Side-chain changes in a minibinder against SlmA

The target is the nucleoid occlusion factor SlmA from Rhodobacterales.

Target sequence: MGSIPVKRPPIGQCDPGRRGRPVTLSTDARRKAIFAALEELHSEAGLDGATMQAIARHAGMSKRTLYDVFPSRTTLLRAYMDKVAEQFIQPLSAPETALPIAERLTRLMSRNARHQGYGLPLEILRTFMAQVPACPEIGRDLVDRLMQRDLRILTAELDRGVARAEINLDDTGKAAALLLDMLRPWPLESLLDPSRLASPEGFAARTRLAIGVFLGGVMAR

Starting binder sequence: PTPRELLDANTAVLAAVQAILDGDGDPSMDEYKEVLRIHQAHAADFLEALSPDDVEDDPEELDEYFDIRDAYDGLMNRLFKAIAAA

Co-folded model of the target and the binder:
């Protein structure tokens, strides 16, 4: 008697009508629906009105399903900020790395030309900033998650500029940090007074000015 | 402890924090920070002690379980705001 097949599925763990459906795709669709619900609730009732119960109801899912995707409201808001932050600065393609530095820096920001819904991301950021005095690890985590990627991308392009004698810098990491501060989508005045939030056109103009000022200070002679 | 006991205990914990936030007292920033620290510990303990699977056979308890999780999140946000305003 040969080996016994090990194909008997556990009772209740396998739905024959669901065979082949990717779990990853269903999870992605749920995340998108949850973020859409957050955005809609924010526009209707502000961030305080976007409770986990309200989000689940608006997204058309049970509270259990929502909590399976995000174990807390804080985790949900962090994931939303990660989504927004990843659209801010995009790495260059290989052909783009051959461009002069002015064009390289401009291209890094070109994918950020779209309207980002400045109100909600700004409001979430302010909420997390308010938590820092009580929980400093929140601030450290946000810096690591939201800023270190952008710093690496900018530093790499400044390093390339130094290597090509396009610019003259001693410390490209510190220069990248200053440039990132100049490019930040929410300058300090907008954090303090949301009515000062720039329009997309205002942000684009500020970005062009910041790149011009930065390069004017560092261009090789 | 049973699921019913955990749900009742945590409902009482949440009511106490609610009373502090709704009351006429004037807690200092440091007093609010201590309430927050305790609140976060209770939230973590609740999640470790009870899962939705432990109450899934009773729809009222399951709904209450998620109401408690939602309340922990909501009061935590109110505590952060109170600390920021103090």
């Amino acid at each position: 008697m040969g080996s016994i097949p090990v194909k008997r599925p556990p009772i209740g763990q396998c739905d024959p009508g669901r065979r082949g459906r990717p779990v990853t795709l269903s999870t992605d669709a749920r995340r998108k629906a949850i973020f859409a619900a957050l955005e809609e609730l924010h526009s209707e009732a502000g961030l305080d009105g976007a409770t986990m119960q309200a989000i689940a109801r608006h997204a058309g899912m049970s509270k259990r399903t929502l909590y399976d995707v995000f174990p807390s409201r804080t985790t949900l808001l962090r994931a939303y900020m990660d989504k927004v932050a990843e659209q801010f600065i995009q790495p260059l393609s290989a052909p783009e790395t051959a461009l002069p530095i002015a064009e390289r820096l401009t291209r890094l920001m070109s994918r950020n030309a779209r309207h980002q819904g400045y109100g909600l991301p700004l409001e979430i950021l302010r909420t997390f900033m308010a938590q820092v005095p009580a929980c400093p690890e929140i601030g450290r985590d946000l810096v690591d998650r939201l800023m270190q990627r952008d710093l690496r991308i900018l530093t790499a392009e400044l390093d390339r500029g130094v290597a090509r004698a396009e610019i003259n810098l001693d410390d490209t990491g510190k220069a990248a940090a200053l440039l990132l501060d100049m490019l930040r989508p929410w300058p300090l005045e907008s954090l303090l007074d949301p009515s000062r939030l720039a329009s997309p056109e205002g942000f684009a103009a500020r970005t062009r000015l910041a790149i011009g000022v930065f390069l004017g200070g560092v261009m090789a002679r | 402890p049973t699921p019913r006991e955990l749900l009742d205990a945590n409902t009482a914990v949440l009511a106490a924090v609610q009373a502090i936030l709704d009351g006429d007292g004037d807690p200092s920033m440091d007093e609010y920070k201590e309430v927050l620290r305790i609140h976060q510990a209770h939230a973590a303990d609740f999640l470790e002690a009870l899962s939705p699977d432990d109450v899934e056979d009773d729809p009222e308890e399951l709904d209450e379980y998620f109401d408690i999780r939602d309340a922990y999140d909501g009061l935590m946000n109110r505590l952060f705001k109170a600390i920021a305003a103090a």

Every structure and binding outcome here is a computed prediction, not a measurement.

1. The first variant changes binder aspartate 63 to leucine. In the starting design, which serves as the baseline, this helix 3 residue forms a salt bridge with target Lys63. Predicted binding is much weaker, and the variant has no reliable placement on SlmA. Leucine cannot pair with a lysine's charge, so the starting interface probably depends on acidic groups in this area.

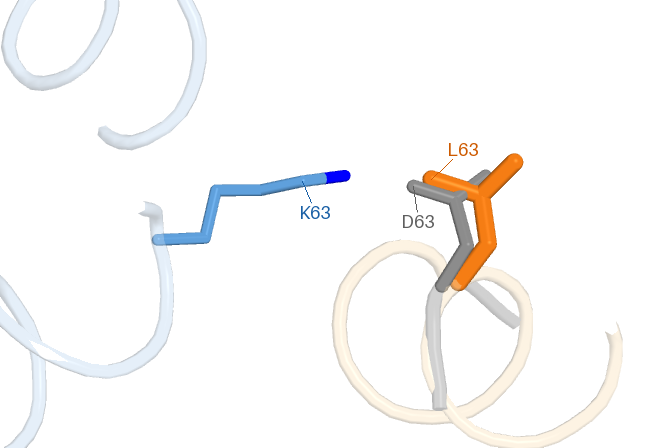
Binder aspartate 63 (gray) to leucine (orange), with target Lys63 in blue. Here and below, any dashes link polar atoms that lie close in one sampled model; the text goes by what most predictions agree on, which may be fewer bonds.

2. This variant combines glutamate 56 to glutamine, in a binder loop, with aspartate 67 to arginine, in helix 3. The original residues form salt bridges with target Arg64 and Lys63, respectively. The result is a large predicted loss, with no dependable bound structure. Neutralizing one acid and reversing the other's charge likely spoils the match to this basic patch, though their effects cannot be separated.

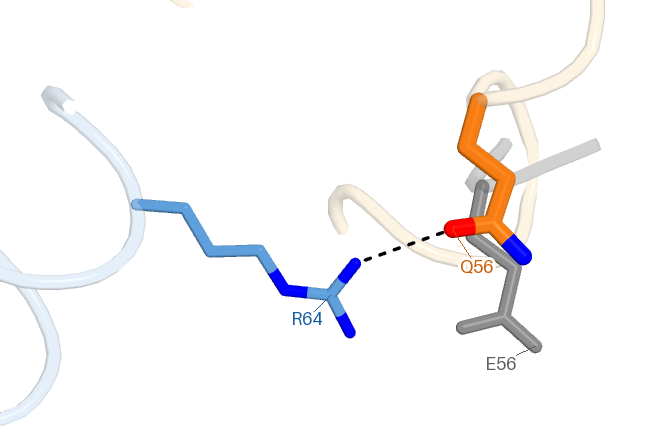
Binder glutamate 56 to glutamine, beside target Arg64.

3. In binder helix 3, the changes are aspartate 63 to glutamate and aspartate 73 to leucine. Asp63 pairs with target Lys63, while Asp73 only grazes target Ser72 and Arg73. The combination is predicted to be severely damaging, and the binding geometry becomes uncertain. The longer acid may fit poorly, or leucine may be unsuited to its polar neighbors.

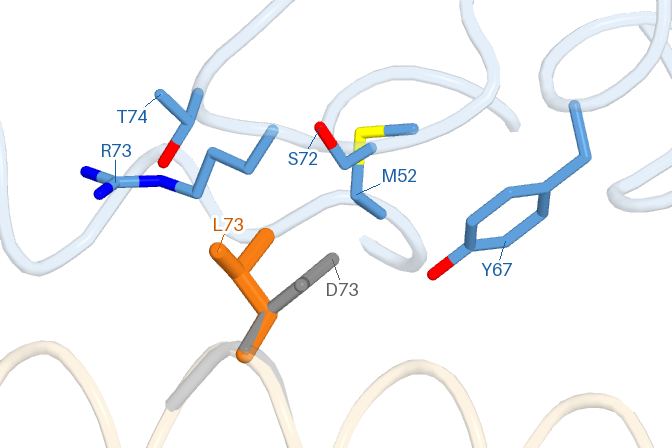
Binder aspartate 73 to leucine, among target Met52, Tyr67, Ser72, Arg73 and Thr74.

4. Next come binder arginine 69 to isoleucine and phenylalanine 80 to glutamine, both in helix 3. Arg69 lies against target Tyr67 and hydrogen-bonds to the backbone of target Pro71, while Phe80 rests on target Gln131 and Cys135. Predicted binding is far weaker, and no convincing complex emerges. Isoleucine has no side-chain hydrogen bond donor and glutamine offers less nonpolar surface than a ring, so either could be responsible.

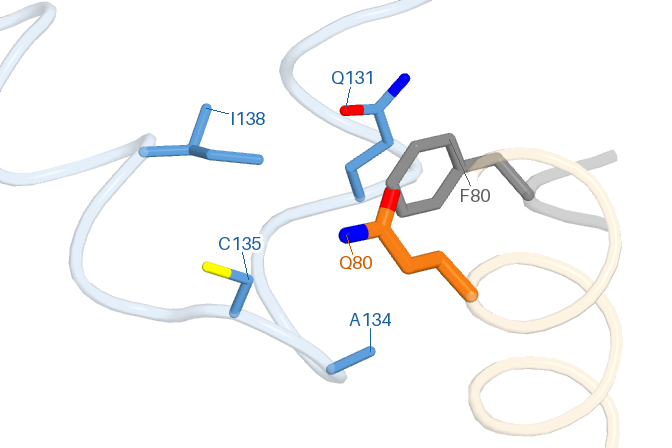
Binder phenylalanine 80 to glutamine, with target Gln131, Ala134, Cys135 and Ile138.

5. The binder changes are leucine 36 to phenylalanine and arginine 69 to threonine. Leu36, in helix 2, has no consistent target contact, whereas Arg69 reaches target Tyr67 and Pro71. A large predicted loss follows, leaving the binder's placement unresolved. Threonine's short reach is the likelier cause, although a bulkier residue at position 36 could also disturb the binder's fold.

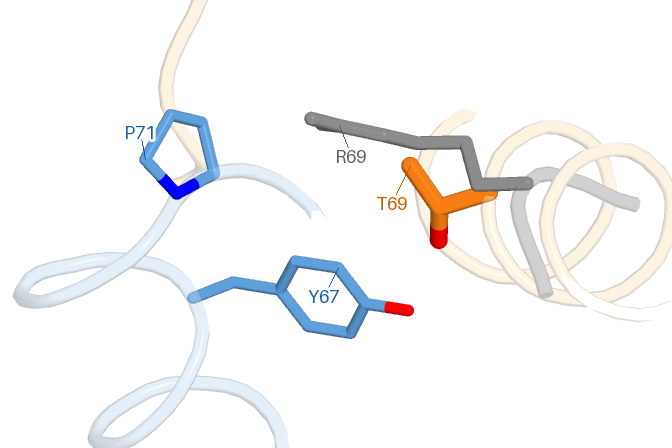
Binder arginine 69 to threonine, near target Tyr67 and Pro71.

6. Binder arginine 69 to valine is paired with asparagine 77 to aspartate. Arg69 engages target Tyr67 and Pro71, and Asn77, two helical turns along, brushes target Arg73. This is predicted to be highly damaging, and no new contacts can be trusted. Valine cannot reproduce arginine's hydrogen bond, and the added acid might be repelled by nearby target Asp48.

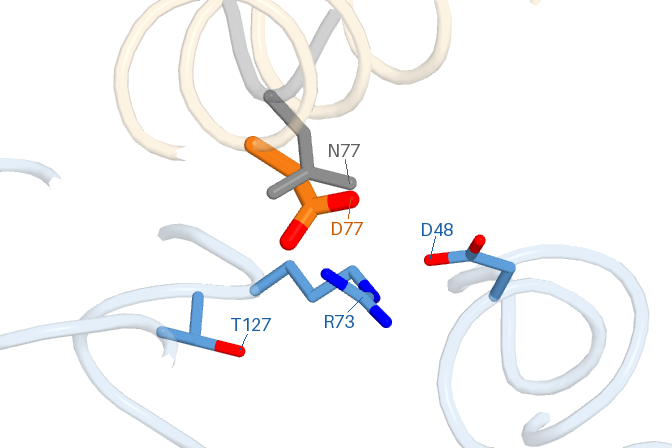
Binder asparagine 77 to aspartate, with target Asp48, Arg73 and Thr127.

7. This variant changes binder arginine 69 to leucine and aspartate 73 to valine. The arginine contacts target Tyr67 and Pro71, and the aspartate lightly touches target Ser72 and Arg73. Predicted binding is much weaker, with no well-defined docking arrangement. Both replacements are hydrocarbon side chains, which suggests that nonpolar contact alone is insufficient along this stretch.

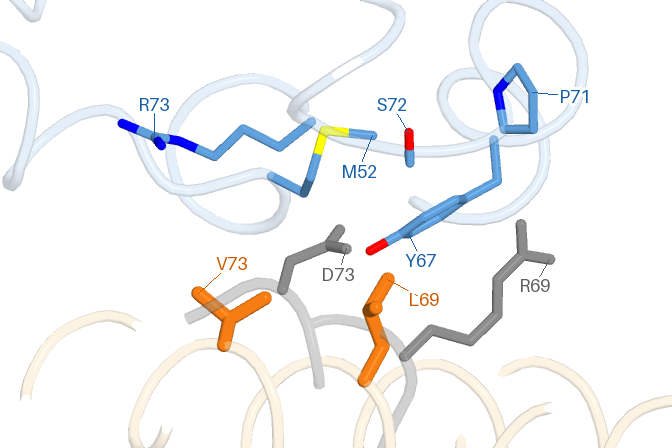
Binder arginine 69 to leucine and aspartate 73 to valine, facing target Tyr67, Pro71, Ser72 and Arg73.

8. The single change is glutamate 56 to arginine, at the binder loop position that forms a salt bridge with target Arg64. Predicted binding is weaker, so the starting design remains the baseline. Arg56 makes only glancing contact with Arg64, and the bridge from binder Asp63 to target Lys63 also disappears. Repulsion between the two arginines plausibly loosens this end of the interface.

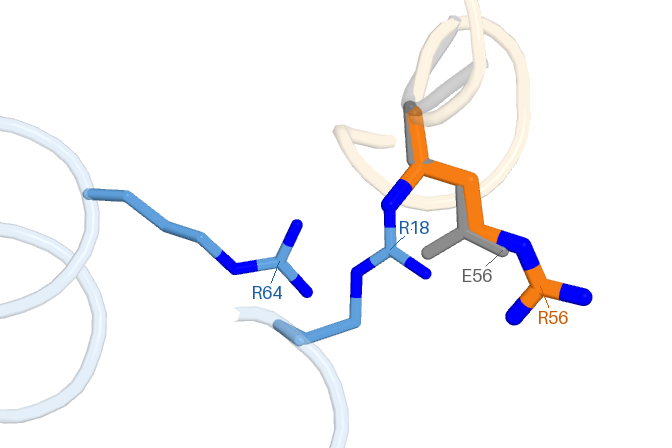
Binder glutamate 56 to arginine, with target Arg18 and Arg64.

9. Methionine 76 to glutamate alters a binder helix 3 residue that has no persistent contact with SlmA. The change is predicted to be advantageous, and Glu76 joins the baseline. It only skims target Thr74, but other contacts rearrange. Binder Asp70 replaces Asp63 as a partner for target Lys63, and binder Asp70 and Asp73 both gain hydrogen bonds to target Tyr67. The benefit may therefore be indirect, arising from how the helix settles against the target.

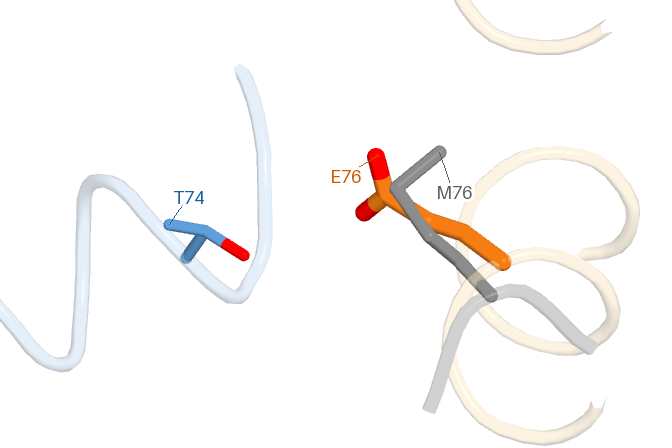
Binder methionine 76 to glutamate, next to target Thr74.

10. Binder alanine 71 to arginine accompanies aspartate 73 to glutamate. Ala71 has no regular target partner. Asp73 now sits against target Ser72 and Arg73, hydrogen-bonding to the latter's backbone and to target Tyr67. The outcome is a predicted loss. Arg71 finds no partner either, and Glu73 keeps the Ser72 and Arg73 contacts, but neither it nor binder Asp70 hydrogen-bonds to Tyr67. Glutamate's extra carbon may upset a closely spaced network, though an effect of Arg71 cannot be excluded.

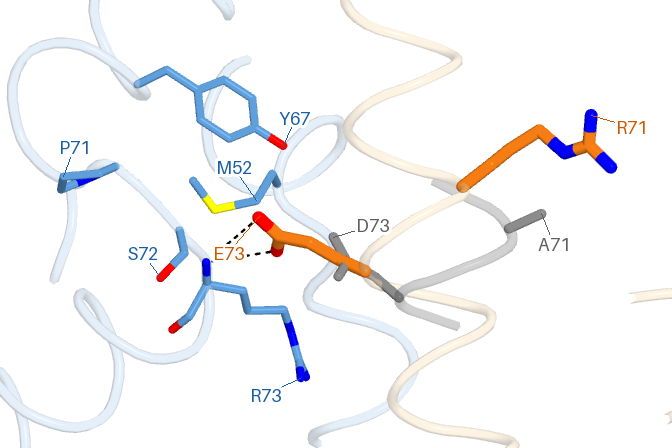
Binder alanine 71 to arginine and aspartate 73 to glutamate, with target Tyr67, Pro71, Ser72 and Arg73.

11. Here binder arginine 69 to threonine comes with lysine 81 to tyrosine. In the baseline, Arg69 meets target Tyr67 and Pro71, and Lys81, late in helix 3, forms a salt bridge with target Asp48. Predicted binding is far weaker, and the complex cannot be modeled with confidence. Both variants containing Thr69 fare badly, which casts suspicion on that change, but losing the lysine's charge may contribute.

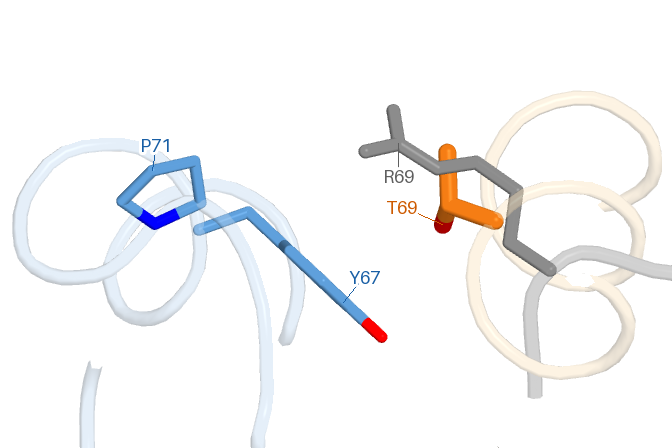
Binder arginine 69 to threonine, alongside target Tyr67 and Pro71.

12. The changes are binder aspartate 53 to tyrosine and phenylalanine 80 to glutamine. Asp53, in the loop, pairs with target Arg64, while Phe80 covers target Gln131, Ala134, Cys135 and Ile138. The predicted loss is large, and no credible binding mode remains. Giving up a salt bridge at one end and nonpolar packing at the other is probably more than this interface can absorb.

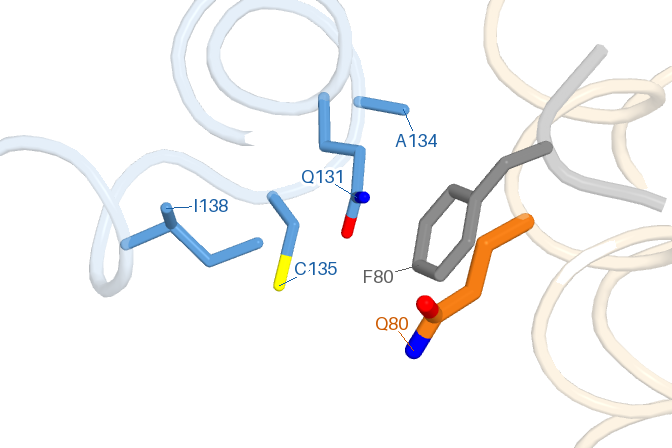
Binder phenylalanine 80 to glutamine, opposite target Gln131, Ala134, Cys135 and Ile138.

13. This variant combines binder glutamate 56 to aspartate with aspartate 70 to leucine. Glu56 pairs with target Arg64, while Asp70, in helix 3, forms a salt bridge with target Lys63 and a hydrogen bond with target Tyr67. Predicted binding is much stronger, and both changes enter the baseline alongside Glu76. Asp56 keeps the Arg64 bridge, and Leu70 nestles among target Met52, Gln53, Lys63 and Tyr67. The backbones of binder residues 69 and 70 hydrogen-bond to that tyrosine. Binder Glu76 and Asn77 gain hydrogen bonds to target Thr74 and Asp48, respectively, while binder Pro52 loses contact with Arg64. Leucine plausibly helps by burying the nonpolar surfaces of methionine, tyrosine and the lysine's stem, but neither change is tested alone.

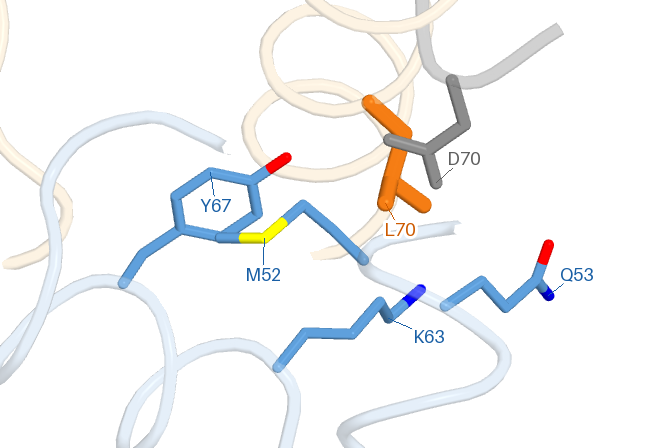
Binder aspartate 70 to leucine, among target Met52, Gln53, Lys63 and Tyr67.

14. Isoleucine 83 to leucine alters a residue near the binder's C terminus that rests on target Ala134. The change is predicted to be tolerated, with no clear gain, and is not kept. Leu83 scarcely reaches Ala134, binder Phe80 loses target Ala134 and Cys135, and binder Asp67 loses its bridge to target Lys63. New packing by binder Pro52, Asp73 and Lys81 against target Arg64, Met52 and Asp48, respectively, may compensate.

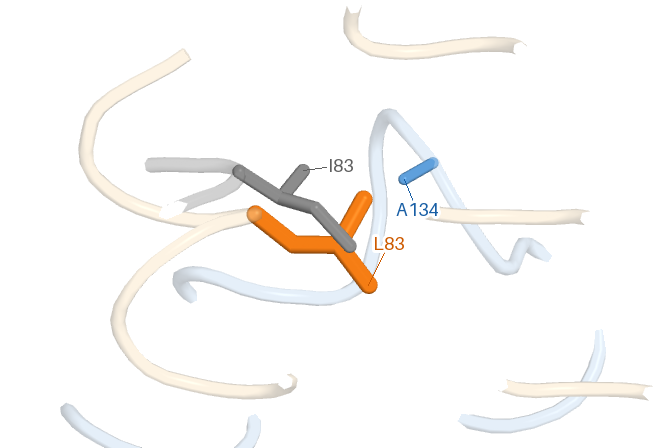
Binder isoleucine 83 to leucine, beside target Ala134.

15. Binder phenylalanine 80 to isoleucine replaces the ring lying across target Gln131, Ala134, Cys135 and Ile138. Predicted binding is about the same, and the baseline stands. The binder shifts, placing Ile80 against target Thr127 and Gln131. Binder Gln40 gains a hydrogen bond to Gln131, and binder Asp73 and Lys81 gain packing with target Met52 and Asp48. Meanwhile binder Asp67 loses its salt bridge and Ile83 its packing. An aromatic ring seems dispensable if another hydrophobic side chain can find a fit.

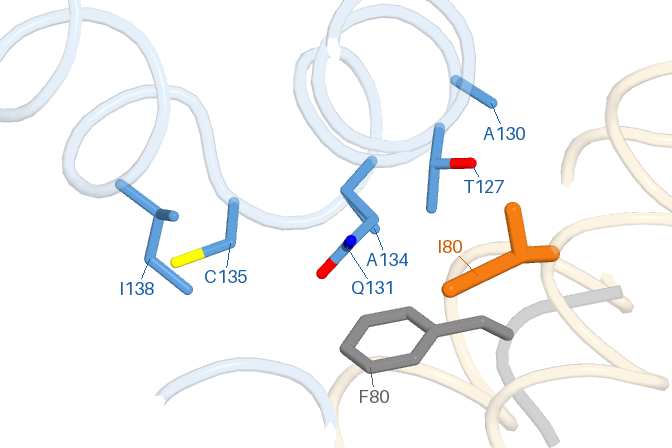
Binder phenylalanine 80 to isoleucine, with target Thr127, Ala130, Gln131, Ala134, Cys135 and Ile138.

16. The binder changes are glutamate 48 to aspartate and lysine 81 to glutamine. Glu48, in helix 2, makes no sustained target contact, while Lys81 pairs with target Asp48. The combination is predicted to be tolerated, but brings no evident advantage and is not adopted. The binder moves on the target, with its residue 48 still unengaged and Gln81 hydrogen-bonding to target Asp48. A neutral donor apparently can stand in for the charged one.

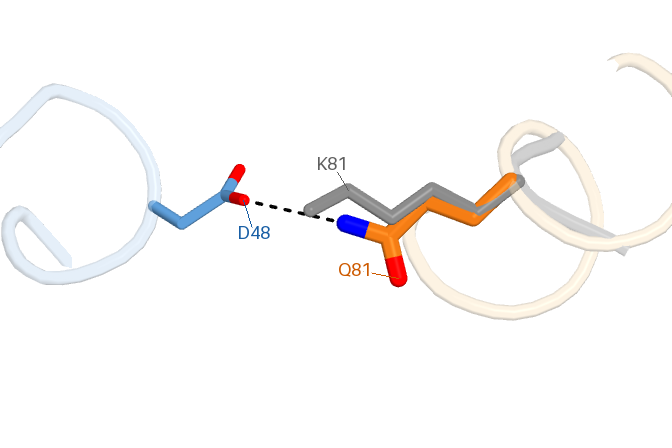
Binder lysine 81 to glutamine, facing target Asp48.

17. Binder phenylalanine 80 to glutamate changes the side chain that contacts target Gln131, Ala134, Cys135 and Ile138. The result is a predicted loss. Glu80 touches and hydrogen-bonds to Gln131 but misses the other three. Binder Asn77 loses its hydrogen bond to target Asp48, and binder Ile83 leaves Ala134. Given that isoleucine is tolerated, the likely problem is placing a charge against a largely nonpolar patch.

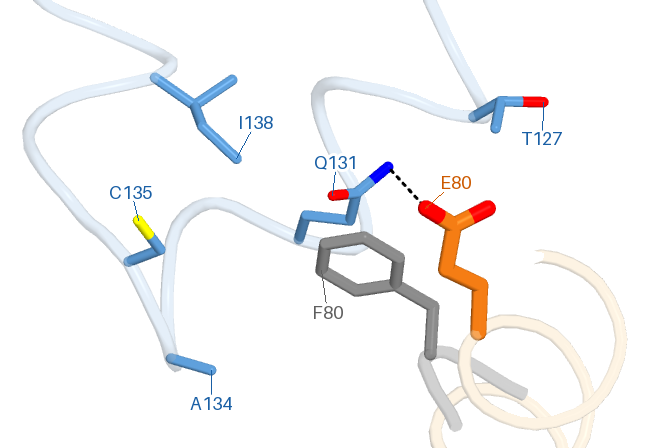
Binder phenylalanine 80 to glutamate, near target Thr127, Gln131, Ala134, Cys135 and Ile138.

18. This variant joins binder aspartate 56 to glutamine with arginine 69 to serine. Asp56 pairs with target Arg64. Arg69 lies on target Tyr67, bonds to it through the binder backbone, and also hydrogen-bonds to the backbone of target Pro71. The pair is predicted to be severely damaging, with no trustworthy bound arrangement. Glutamine lacks the charge for a salt bridge, and serine is probably too short to replace arginine, so both may matter.

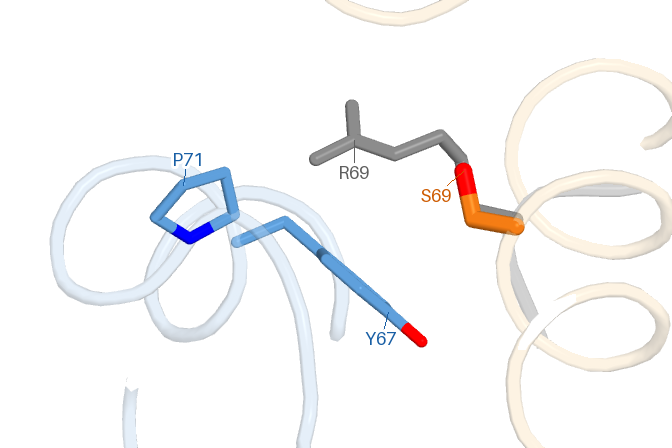
Binder arginine 69 to serine, with target Tyr67 and Pro71.

The best design is variant 13, whose predicted binding is much stronger than that of the starting design and whose interface is modeled with confidence. It carries glutamate 56 to aspartate, aspartate 70 to leucine and methionine 76 to glutamate.

Final binder sequence: PTPRELLDANTAVLAAVQAILDGDGDPSMDEYKEVLRIHQAHAADFLEALSPDDVDDDPEELDEYFDIRLAYDGLENRLFKAIAAA

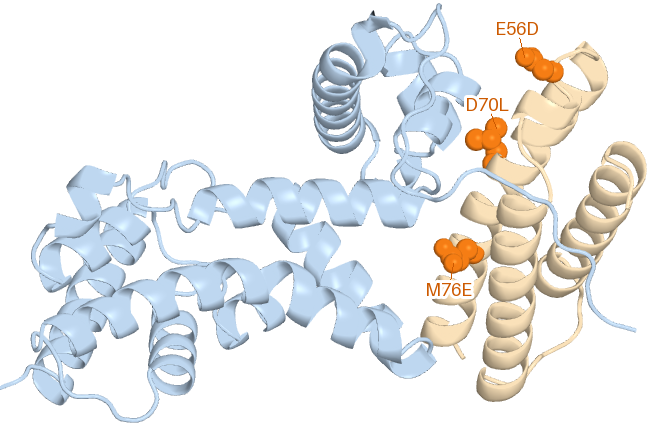
The whole final complex, with SlmA in pale blue, the binder in pale orange and the changed side chains Asp56, Leu70 and Glu76 as orange spheres.

Against SlmA, the predictions favor an interface carried by binder helix 3 and the loop before it. At one end, acids at binder positions 53 and 56 meet target Arg64, and binder Asp67 meets target Lys63. Beside these, hydrophobic Phe66 and Leu70 of the binder pack against target Lys63 and Tyr67, with the leucine also reaching target Met52. Binder Arg69 appears worth keeping for its length and its hydrogen bond to the target backbone. Every variant replacing it shows a large predicted loss, although each also carries a second change.

Farther along the helix, the predictions favor a short acid at binder position 73, glutamate at 76 facing target Thr74, and hydrogen bond donors at 77 and 81 facing target Asp48. Position 80 suits a hydrophobic residue, either phenylalanine or isoleucine, and position 83 accepts isoleucine or leucine. They argue against positive charge facing target Arg64, leucine in place of binder Asp63 in the starting design, and an acid at position 80. With less certainty, because the changes come in pairs, they also disfavor arginine at binder position 67 and a longer or nonpolar side chain at 73.